Student: The target is the co-chaperone protein HscB from Candidatus Deianiraea vastatrix.

Target sequence: MFGLKADYEIDYSVLEANFAQLSMQFHPDNFEKKDEIFAATLKIMEINQGYEILKNDIKRGKYLLKMLANIDIESDKNIKPDMDFLELVLSLSEAFSKSKNEDEILGYIGQYDVLLRQAFKDGNFALFAKYLLCKIYLSSIIEHQK

Starting minibinder: SLEAAIEEFEARLAQQNAQALNIIRLLLEVDDDDEEGIAAIKKQNQNLFSDVKQTYQDFRKALAAQ

A model of the two together, with the target as the first chain:
């Protein structure tokens, strides 16, 4: 499996290096039998799928919360946005349904990305989880109302 | 740009997955005692691995240029 990065912000150089290291473990010069070739080929596909998970910011954030803090934001009912944020989401959702202009929503997502990086750096995983949930809400406006 | 380097990297990964699926199909079709057929498939796997290695080297170089 691709190595876990303990930082929310993706460093593509580190990701590339870890991915390359895992791929080198299955060098084809070591393979003569049909089953060995099959396993090596499947491993290439598994590593590429692991890259897809790690490059997705929300999937990576959920993974890190579960592994580092044992937090599952989808099932923990104590993790919820503030009322002021929910009012913002409703306003943005209404505006997006009319204009289909995602720029304002992407602006708020960018602000939450800054907050997410800081909360992770501070080790404040409760706050990180709250901000990640907020990012999920904002992203869903675009995803569900195209 | 970083975005262009990532797009090229991802496009090459997708191509490699298609090549891997083709290799898997050939392995399912080849007889276990067809030594020449297995060797030809092994060569395709070696070429795939070489392409994967080159893809990471190219991506690392592109990242360094950013």

Tutor: Every structure and outcome here is a computed prediction, with no laboratory measurement behind it.

Student: What does p.Leu21Tyr/p.Asn45Gln do to the starting binder?

Tutor: Predicted binding is about the same, so the start remains our reference, the best design so far. The mutations lie in the first and second helices, respectively. Neither design settles reliably on the target, leaving no contacts to compare.

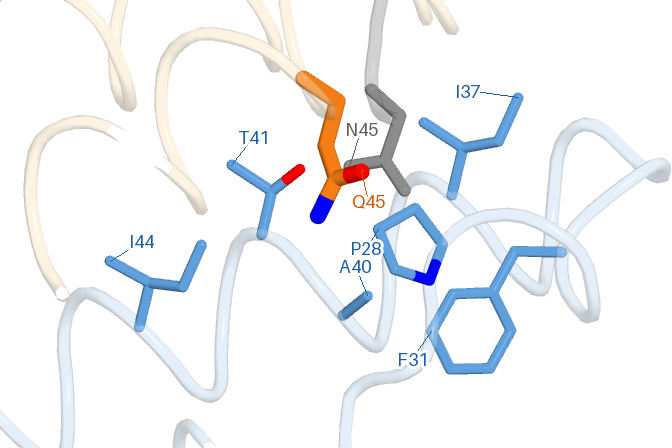
Binder p.Asn45Gln near target Pro28, Phe31, Ile37 and Ile44, with the old side chain gray, the new one orange and target residues blue. These views use one predicted model apiece and draw its polar contacts as dashes; the text follows the consensus of the predictions, so the two can differ.

Student: What about p.Gln16Asn/p.Asn45Tyr?

Tutor: Predicted binding is stronger, and this candidate becomes the reference. The binder now has a defined placement. Its Tyr45 lies against target Pro28, Phe31, Ile37, Ala40 and Ile44 and hydrogen-bonds to the backbone of target Phe26. Tyrosine offers a ring for that nonpolar patch and a hydroxyl for the backbone. Asn16, in the first helix, makes no lasting contact, so Tyr45 is the likelier contributor, though the two arrive together.

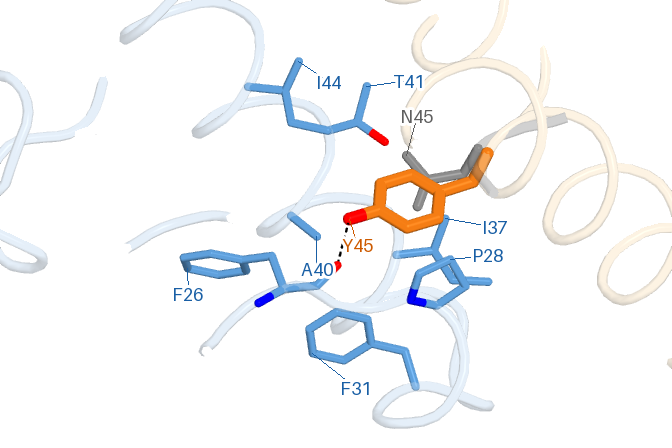
Binder p.Asn45Tyr among target Phe26, Pro28, Phe31, Ile37 and Ile44, with the old binder laid onto the new pose.

Student: And p.Asp32Val/p.Tyr45Ile?

Tutor: Computed binding goes down, and the placement becomes uncertain again. In the reference, Asp32 in the binder's loop forms a salt bridge with target Lys34. Valine has no charge to offer, and isoleucine lacks tyrosine's reach and hydroxyl. Either loss could matter.

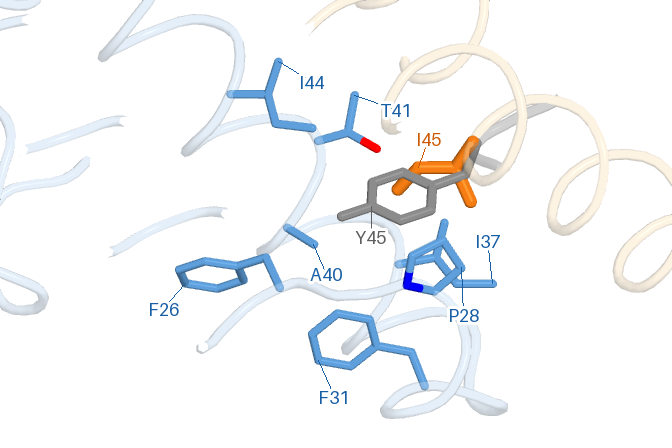
Binder p.Tyr45Ile laid onto the earlier pose, near target Phe26, Pro28, Phe31 and Ile37.

Student: How does p.Tyr45Leu/p.Phe49Lys fare?

Tutor: It has weaker predicted binding, with no dependable binding geometry. Binder Phe49, a helical turn beyond Tyr45, normally rests against target Ser23, Phe26, His27 and Pro28. This candidate removes both rings and brings a charge to a largely nonpolar surface, which probably suits it poorly.

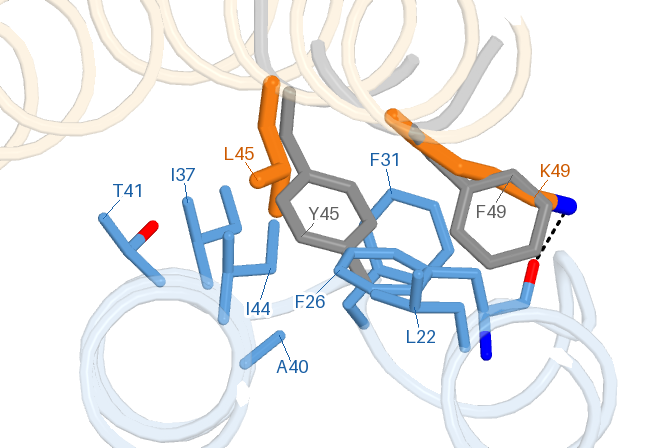
Binder p.Tyr45Leu/p.Phe49Lys with target Leu22, Phe26, Phe31, Ile37 and Ile44.

Student: What happens with p.Tyr45Arg/p.Lys53Phe?

Tutor: Computed binding falls sharply, and the binder cannot be placed with confidence. Arginine is long and can donate hydrogen bonds, but its charge seems ill suited to Tyr45's hydrophobic surroundings. Farther along the second helix, Lys53 touches target Phe19 in the reference. A phenylalanine there sounds reasonable, but its own effect cannot be separated out.

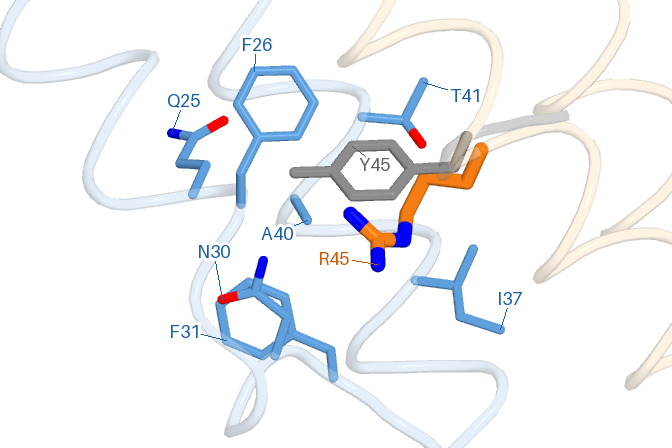
Binder p.Tyr45Arg beside target Gln25, Phe26, Asn30, Phe31 and Ile37.

Student: What of p.Ala14Ile/p.Leu21Phe, both in the first helix?

Tutor: Predicted binding hardly moves, so neither is kept. Binder position 14 has no persistent target contact with either side chain. At 21, leucine and phenylalanine both meet target Met45, so the larger ring seems to add little.

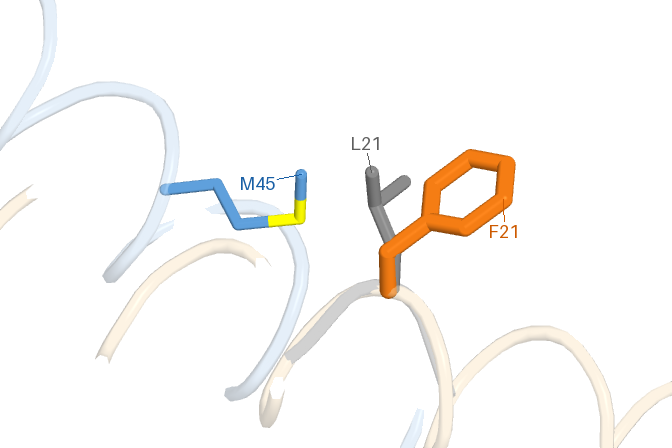
Binder p.Leu21Phe beside target Met45, with the old binder laid onto the new pose.

Student: And p.Ile6Val/p.Glu10Asp?

Tutor: Computed binding stays roughly level, and the reference stands. Both mutations shorten side chains in the first helix. Val6 loses the contact that Ile6 has with target Tyr8, while Asp10 forms a salt bridge with target Lys55, where Glu10 has no steady partner. The loss and gain may cancel, or both may be minor.

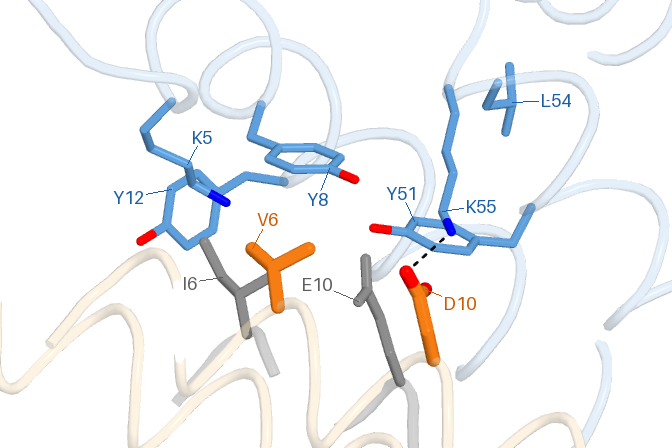
Binder p.Ile6Val/p.Glu10Asp near target Tyr8, Tyr12, Tyr51 and Lys55.

Student: What does p.Lys53Ile/p.Arg60Lys do?

Tutor: Computed binding goes up, making this the new reference. Where binder Lys53 meets only target Phe19, Ile53 also reaches Leu22 and Ser23, a plausible gain from putting a hydrophobic side chain on a mostly nonpolar stretch. Near the end of the same helix, Lys60 preserves Arg60's salt bridge to target Glu16, with less packing. The contacts point toward Ile53, without isolating it.

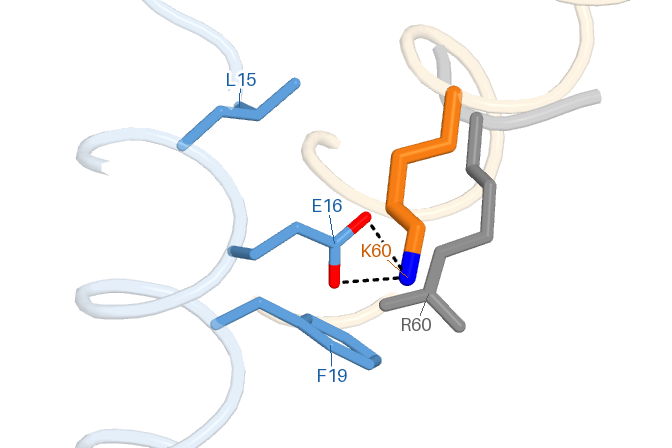
Binder p.Arg60Lys with target Leu15, Glu16 and Phe19.

Student: How about p.Asp31Glu/p.Phe49Leu?

Tutor: Predicted binding is weaker. Binder Leu49 still touches target Phe26 but loses His27 and Pro28, suggesting that a smaller hydrophobic group cannot cover what the flat ring covers. In the loop, Glu31 gives up only Asp31's glancing contact with target Lys34. Elsewhere, contacts shift, and binder Lys42 loses its salt bridge to target Glu32.

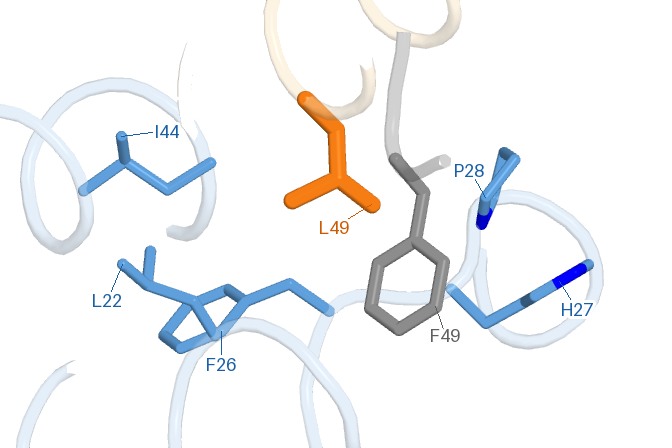
Binder p.Phe49Leu near target Leu22, Phe26, His27, Pro28 and Ile44.

Student: And p.Tyr45Ile/p.Phe49Asn?

Tutor: Predicted binding is far weaker, and no trustworthy placement emerges. Isoleucine cannot supply Tyr45's hydrogen bond to the target backbone, and small, polar asparagine offers little in place of Phe49's contact with target Phe26, His27 and Pro28. Together they probably dismantle the core of the interface.

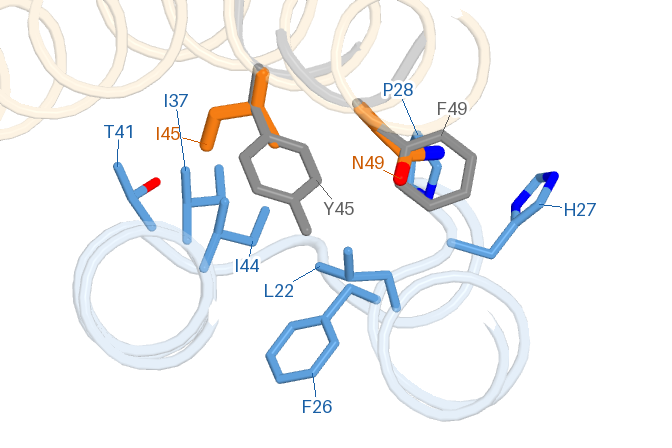
Binder p.Tyr45Ile/p.Phe49Asn laid onto the earlier pose, near target Phe26, His27, Pro28 and Ile37.

Student: What comes of p.Asp31Glu/p.Val52Asn?

Tutor: Computed binding is essentially unchanged, so neither is adopted. In the second helix, Asn52 trades Val52's contact with target Leu22 for a hydrogen bond to target Asn48, apparently an even exchange. Binder Glu31 again has no steady partner. Since it is tolerated here, p.Phe49Leu is the likelier cause of the earlier decline.

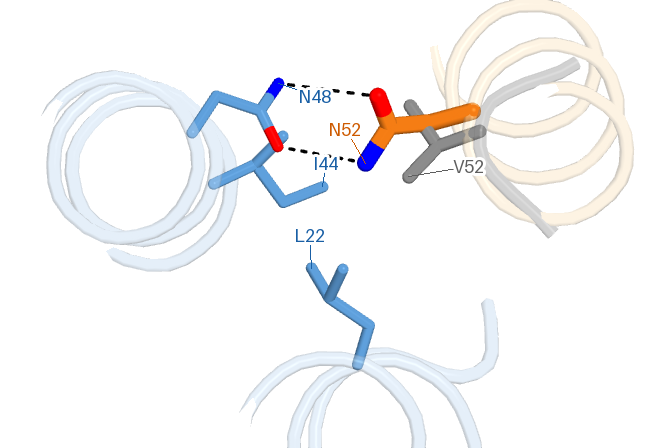
Binder p.Val52Asn with target Leu22, Ile44 and Asn48.

Student: What about p.Asp32Tyr/p.Phe49Lys?

Tutor: There is a large drop in computed binding, and the binder's position is unresolved. Tyrosine cannot reproduce the loop's salt bridge to target Lys34, and lysine replaces the ring lying against target Phe26 and Pro28. Tyr45 is still present, so it does not appear sufficient to anchor the binder.

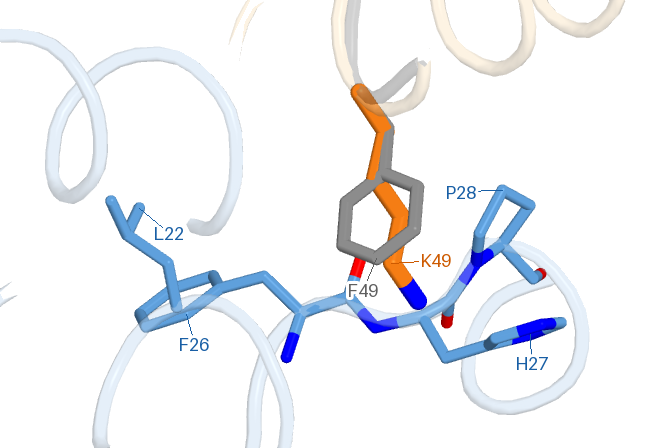
Binder p.Phe49Lys laid onto the earlier pose, beside target Leu22, Phe26, His27 and Pro28.

Student: How does p.Ile24Val/p.Tyr45His compare?

Tutor: Predicted binding comes out weaker. Binder His45 touches target Ile37 and Ala40 and hydrogen-bonds to Thr41, but it loses Pro28, Phe31, Ile44 and the bond to Phe26's backbone. The smaller ring seems unable to span the patch. In the first helix, Val24 keeps target Phe38 and Thr41 but loses Ile24's contact with Leu42, which may add to the cost.

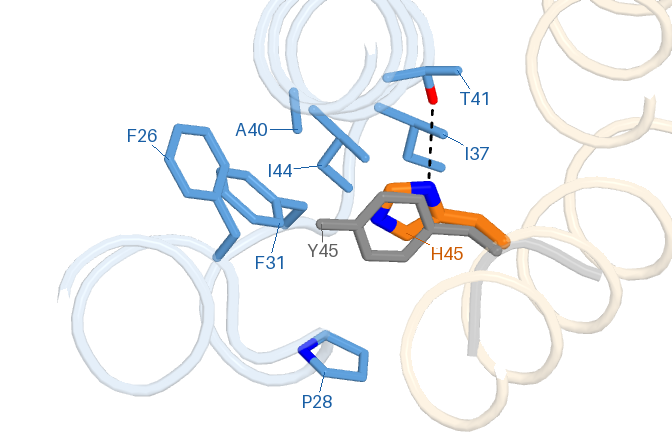
Binder p.Tyr45His among target Phe26, Pro28, Phe31, Ile37, Ala40 and Thr41.

Student: And p.Leu48Lys/p.Phe49Asn?

Tutor: Computed binding goes down steeply, leaving no credible placement. Binder Leu48 only grazes target Thr41 and Ile44, but lysine would bring a charge to the edge of the hydrophobic core just as the neighboring Phe49 ring disappears. The result fits the other losses of Phe49, though Lys48 may contribute.

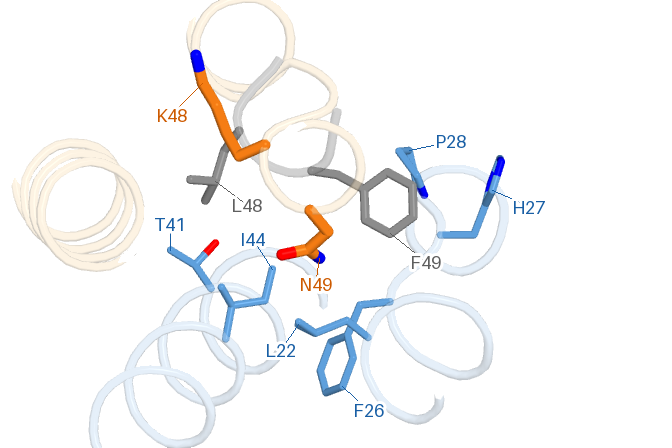
Binder p.Leu48Lys/p.Phe49Asn laid onto the earlier pose, near target Phe26, Pro28, Thr41 and Ile44.

Student: What does p.Tyr45Leu/p.Ile53Lys give?

Tutor: Weaker predicted binding. Binder Leu45 reaches only target Ile37 and Thr41 and cannot make the backbone hydrogen bond, so hydrophobicity alone seems insufficient there. Restoring Lys53 keeps target Phe19 but gives up Leu22 and Ser23. Both mutations reduce contact, and both may share the blame.

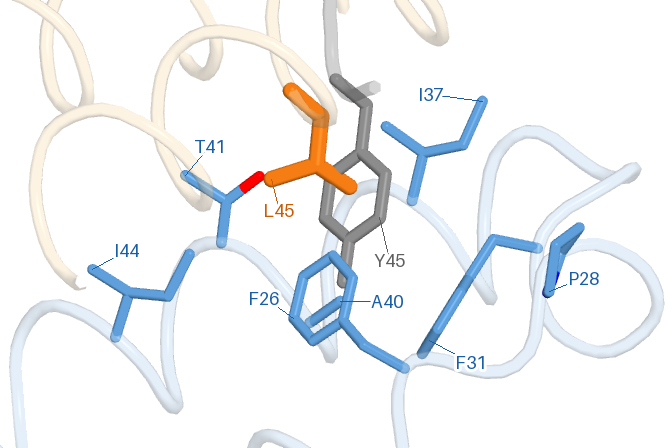
Binder p.Tyr45Leu with target Phe26, Pro28, Phe31, Ile37 and Thr41.

Student: What happens with p.Phe9Asp/p.Tyr56Gln?

Tutor: Predicted binding is much stronger, and this candidate takes over as the reference. In the first helix, Phe9's contacts with target Leu15 and Tyr51 give way to a salt bridge from Asp9 to target Lys55. In the second, Tyr56 lies against target Leu15, Asn18, Phe19 and Leu22 and hydrogen-bonds to Asn48, whereas Gln56 meets Phe19 and Tyr51 and hydrogen-bonds to Ser23.

Other contacts rearrange too: binder Ile6 and Glu10 reach target Asn56, while binder Ile53 leaves target Phe19. Shedding the bulky rings may let the helices seat better, even though binder Glu10 ends up near the like-charged target Glu52. Neither mutation can be credited alone.

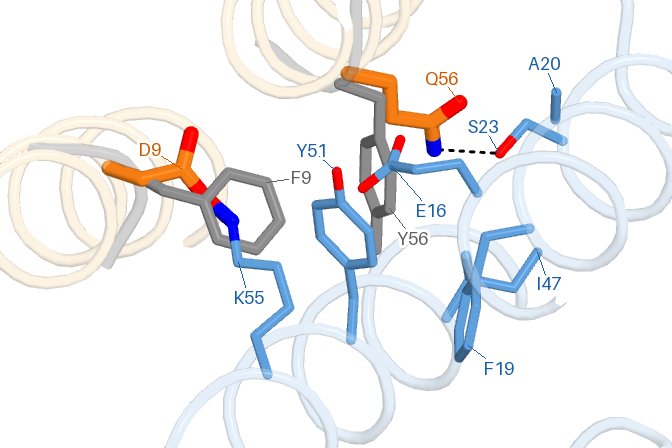
Binder p.Phe9Asp/p.Tyr56Gln near target Phe19, Ser23, Tyr51 and Lys55, with the old binder laid onto the new pose.

Student: And p.Ala5Val/p.Lys42Arg?

Tutor: Computed binding rises, and both mutations enter the reference. Early in the second helix, Lys42 hydrogen-bonds to the backbone of target Phe31, touches Ile37 and forms a salt bridge with Glu32. Arg42 keeps the first two, meets Glu32 without the salt bridge, and adds a hydrogen bond to the backbone of target Pro28. Its broad guanidinium group can donate to several carbonyls at once, which may explain the gain. Binder position 5 stays out of steady contact, though an indirect effect is possible.

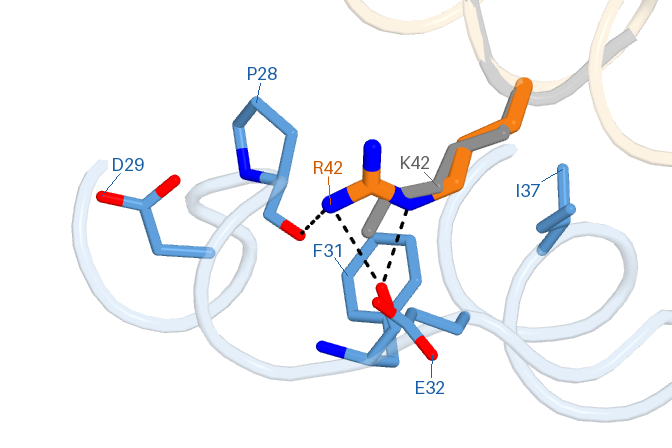
Binder p.Lys42Arg with target Pro28, Asp29, Phe31, Glu32 and Ile37.

Student: How about p.Asn17Ser/p.Asp32Leu?

Tutor: This pair makes predicted binding much weaker. In the first helix, Ser17 swaps Asn17's faint contact with target Met45 for a hydrogen bond to target Asn48. In the loop, Leu32 still touches target Lys34 but cannot pair with its charge. Losing that salt bridge is the likelier cause.

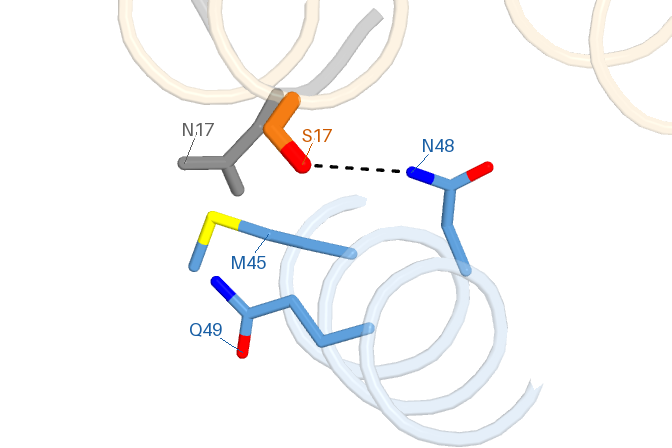
Binder p.Asn17Ser near target Met45, Asn48 and Gln49.

Student: And p.Glu7Tyr/p.Asn17Ser?

Tutor: Computed binding shows no clear change, and the reference stays. Binder Ser17 again bonds to target Asn48. In the same helix, Tyr7 hydrogen-bonds to target Asp57, where Glu7 has no regular partner. These bonds bring no evident benefit, perhaps because they merely replace bonds to water. With Ser17 tolerated here, the previous drop points more firmly to p.Asp32Leu.

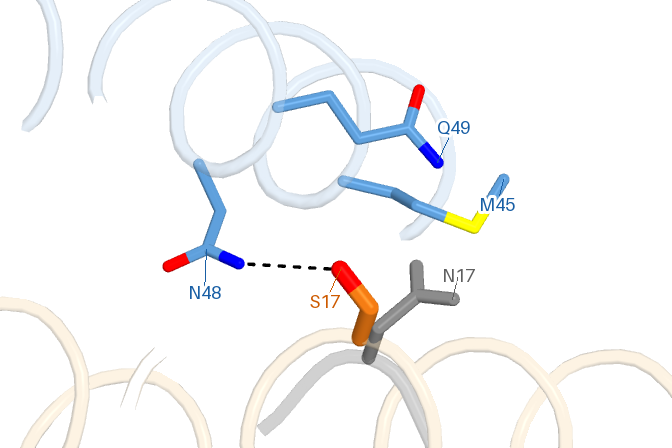
Binder p.Asn17Ser with target Met45, Asn48 and Gln49.

Student: Which design is best overall?

Tutor: The one carrying p.Ala5Val/p.Phe9Asp/p.Gln16Asn/p.Lys42Arg/p.Asn45Tyr/p.Lys53Ile/p.Tyr56Gln/p.Arg60Lys. Its predicted binding is far stronger than the start's, and its interface is modelled with confidence.

Final sequence: SLEAVIEEDEARLAQNNAQALNIIRLLLEVDDDDEEGIAAIRKQYQNLFSDVIQTQQDFKKALAAQ

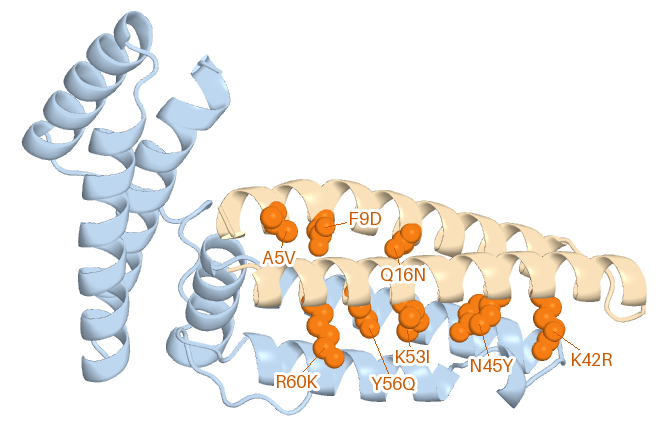
The final complex, with the target pale blue, the binder pale orange and side chains that differ from the start as orange spheres.

Student: What does this target want from a binder?

Tutor: The predictions favor an aromatic pair on the second helix. Binder Tyr45 spans the patch around target Pro28, Phe31, Ile37 and Ile44 and bonds to Phe26's backbone, while binder Phe49 covers target Phe26, His27 and Pro28. On the first helix, hydrophobic side chains at 21, 24, 27 and 28 cover the stretch from target Ile37 to Met45.

Around that core, they favor aspartate at binder position 32 for target Lys34 and arginine at 42 for the target's backbone carbonyls. Aspartate at 9, facing target Lys55, and glutamine at 56, bonding to target Ser23, are favored as a pair over aromatic rings. Ile53 and Lys60 also arrive in an improving pair, but neither has a steady contact in the final model.

The predictions argue against smaller or charged replacements at 45 and 49, and against removing the negative charge at 32. Although these lessons come from paired mutations, every candidate that replaces Tyr45, Phe49 or Asp32 has weaker computed binding.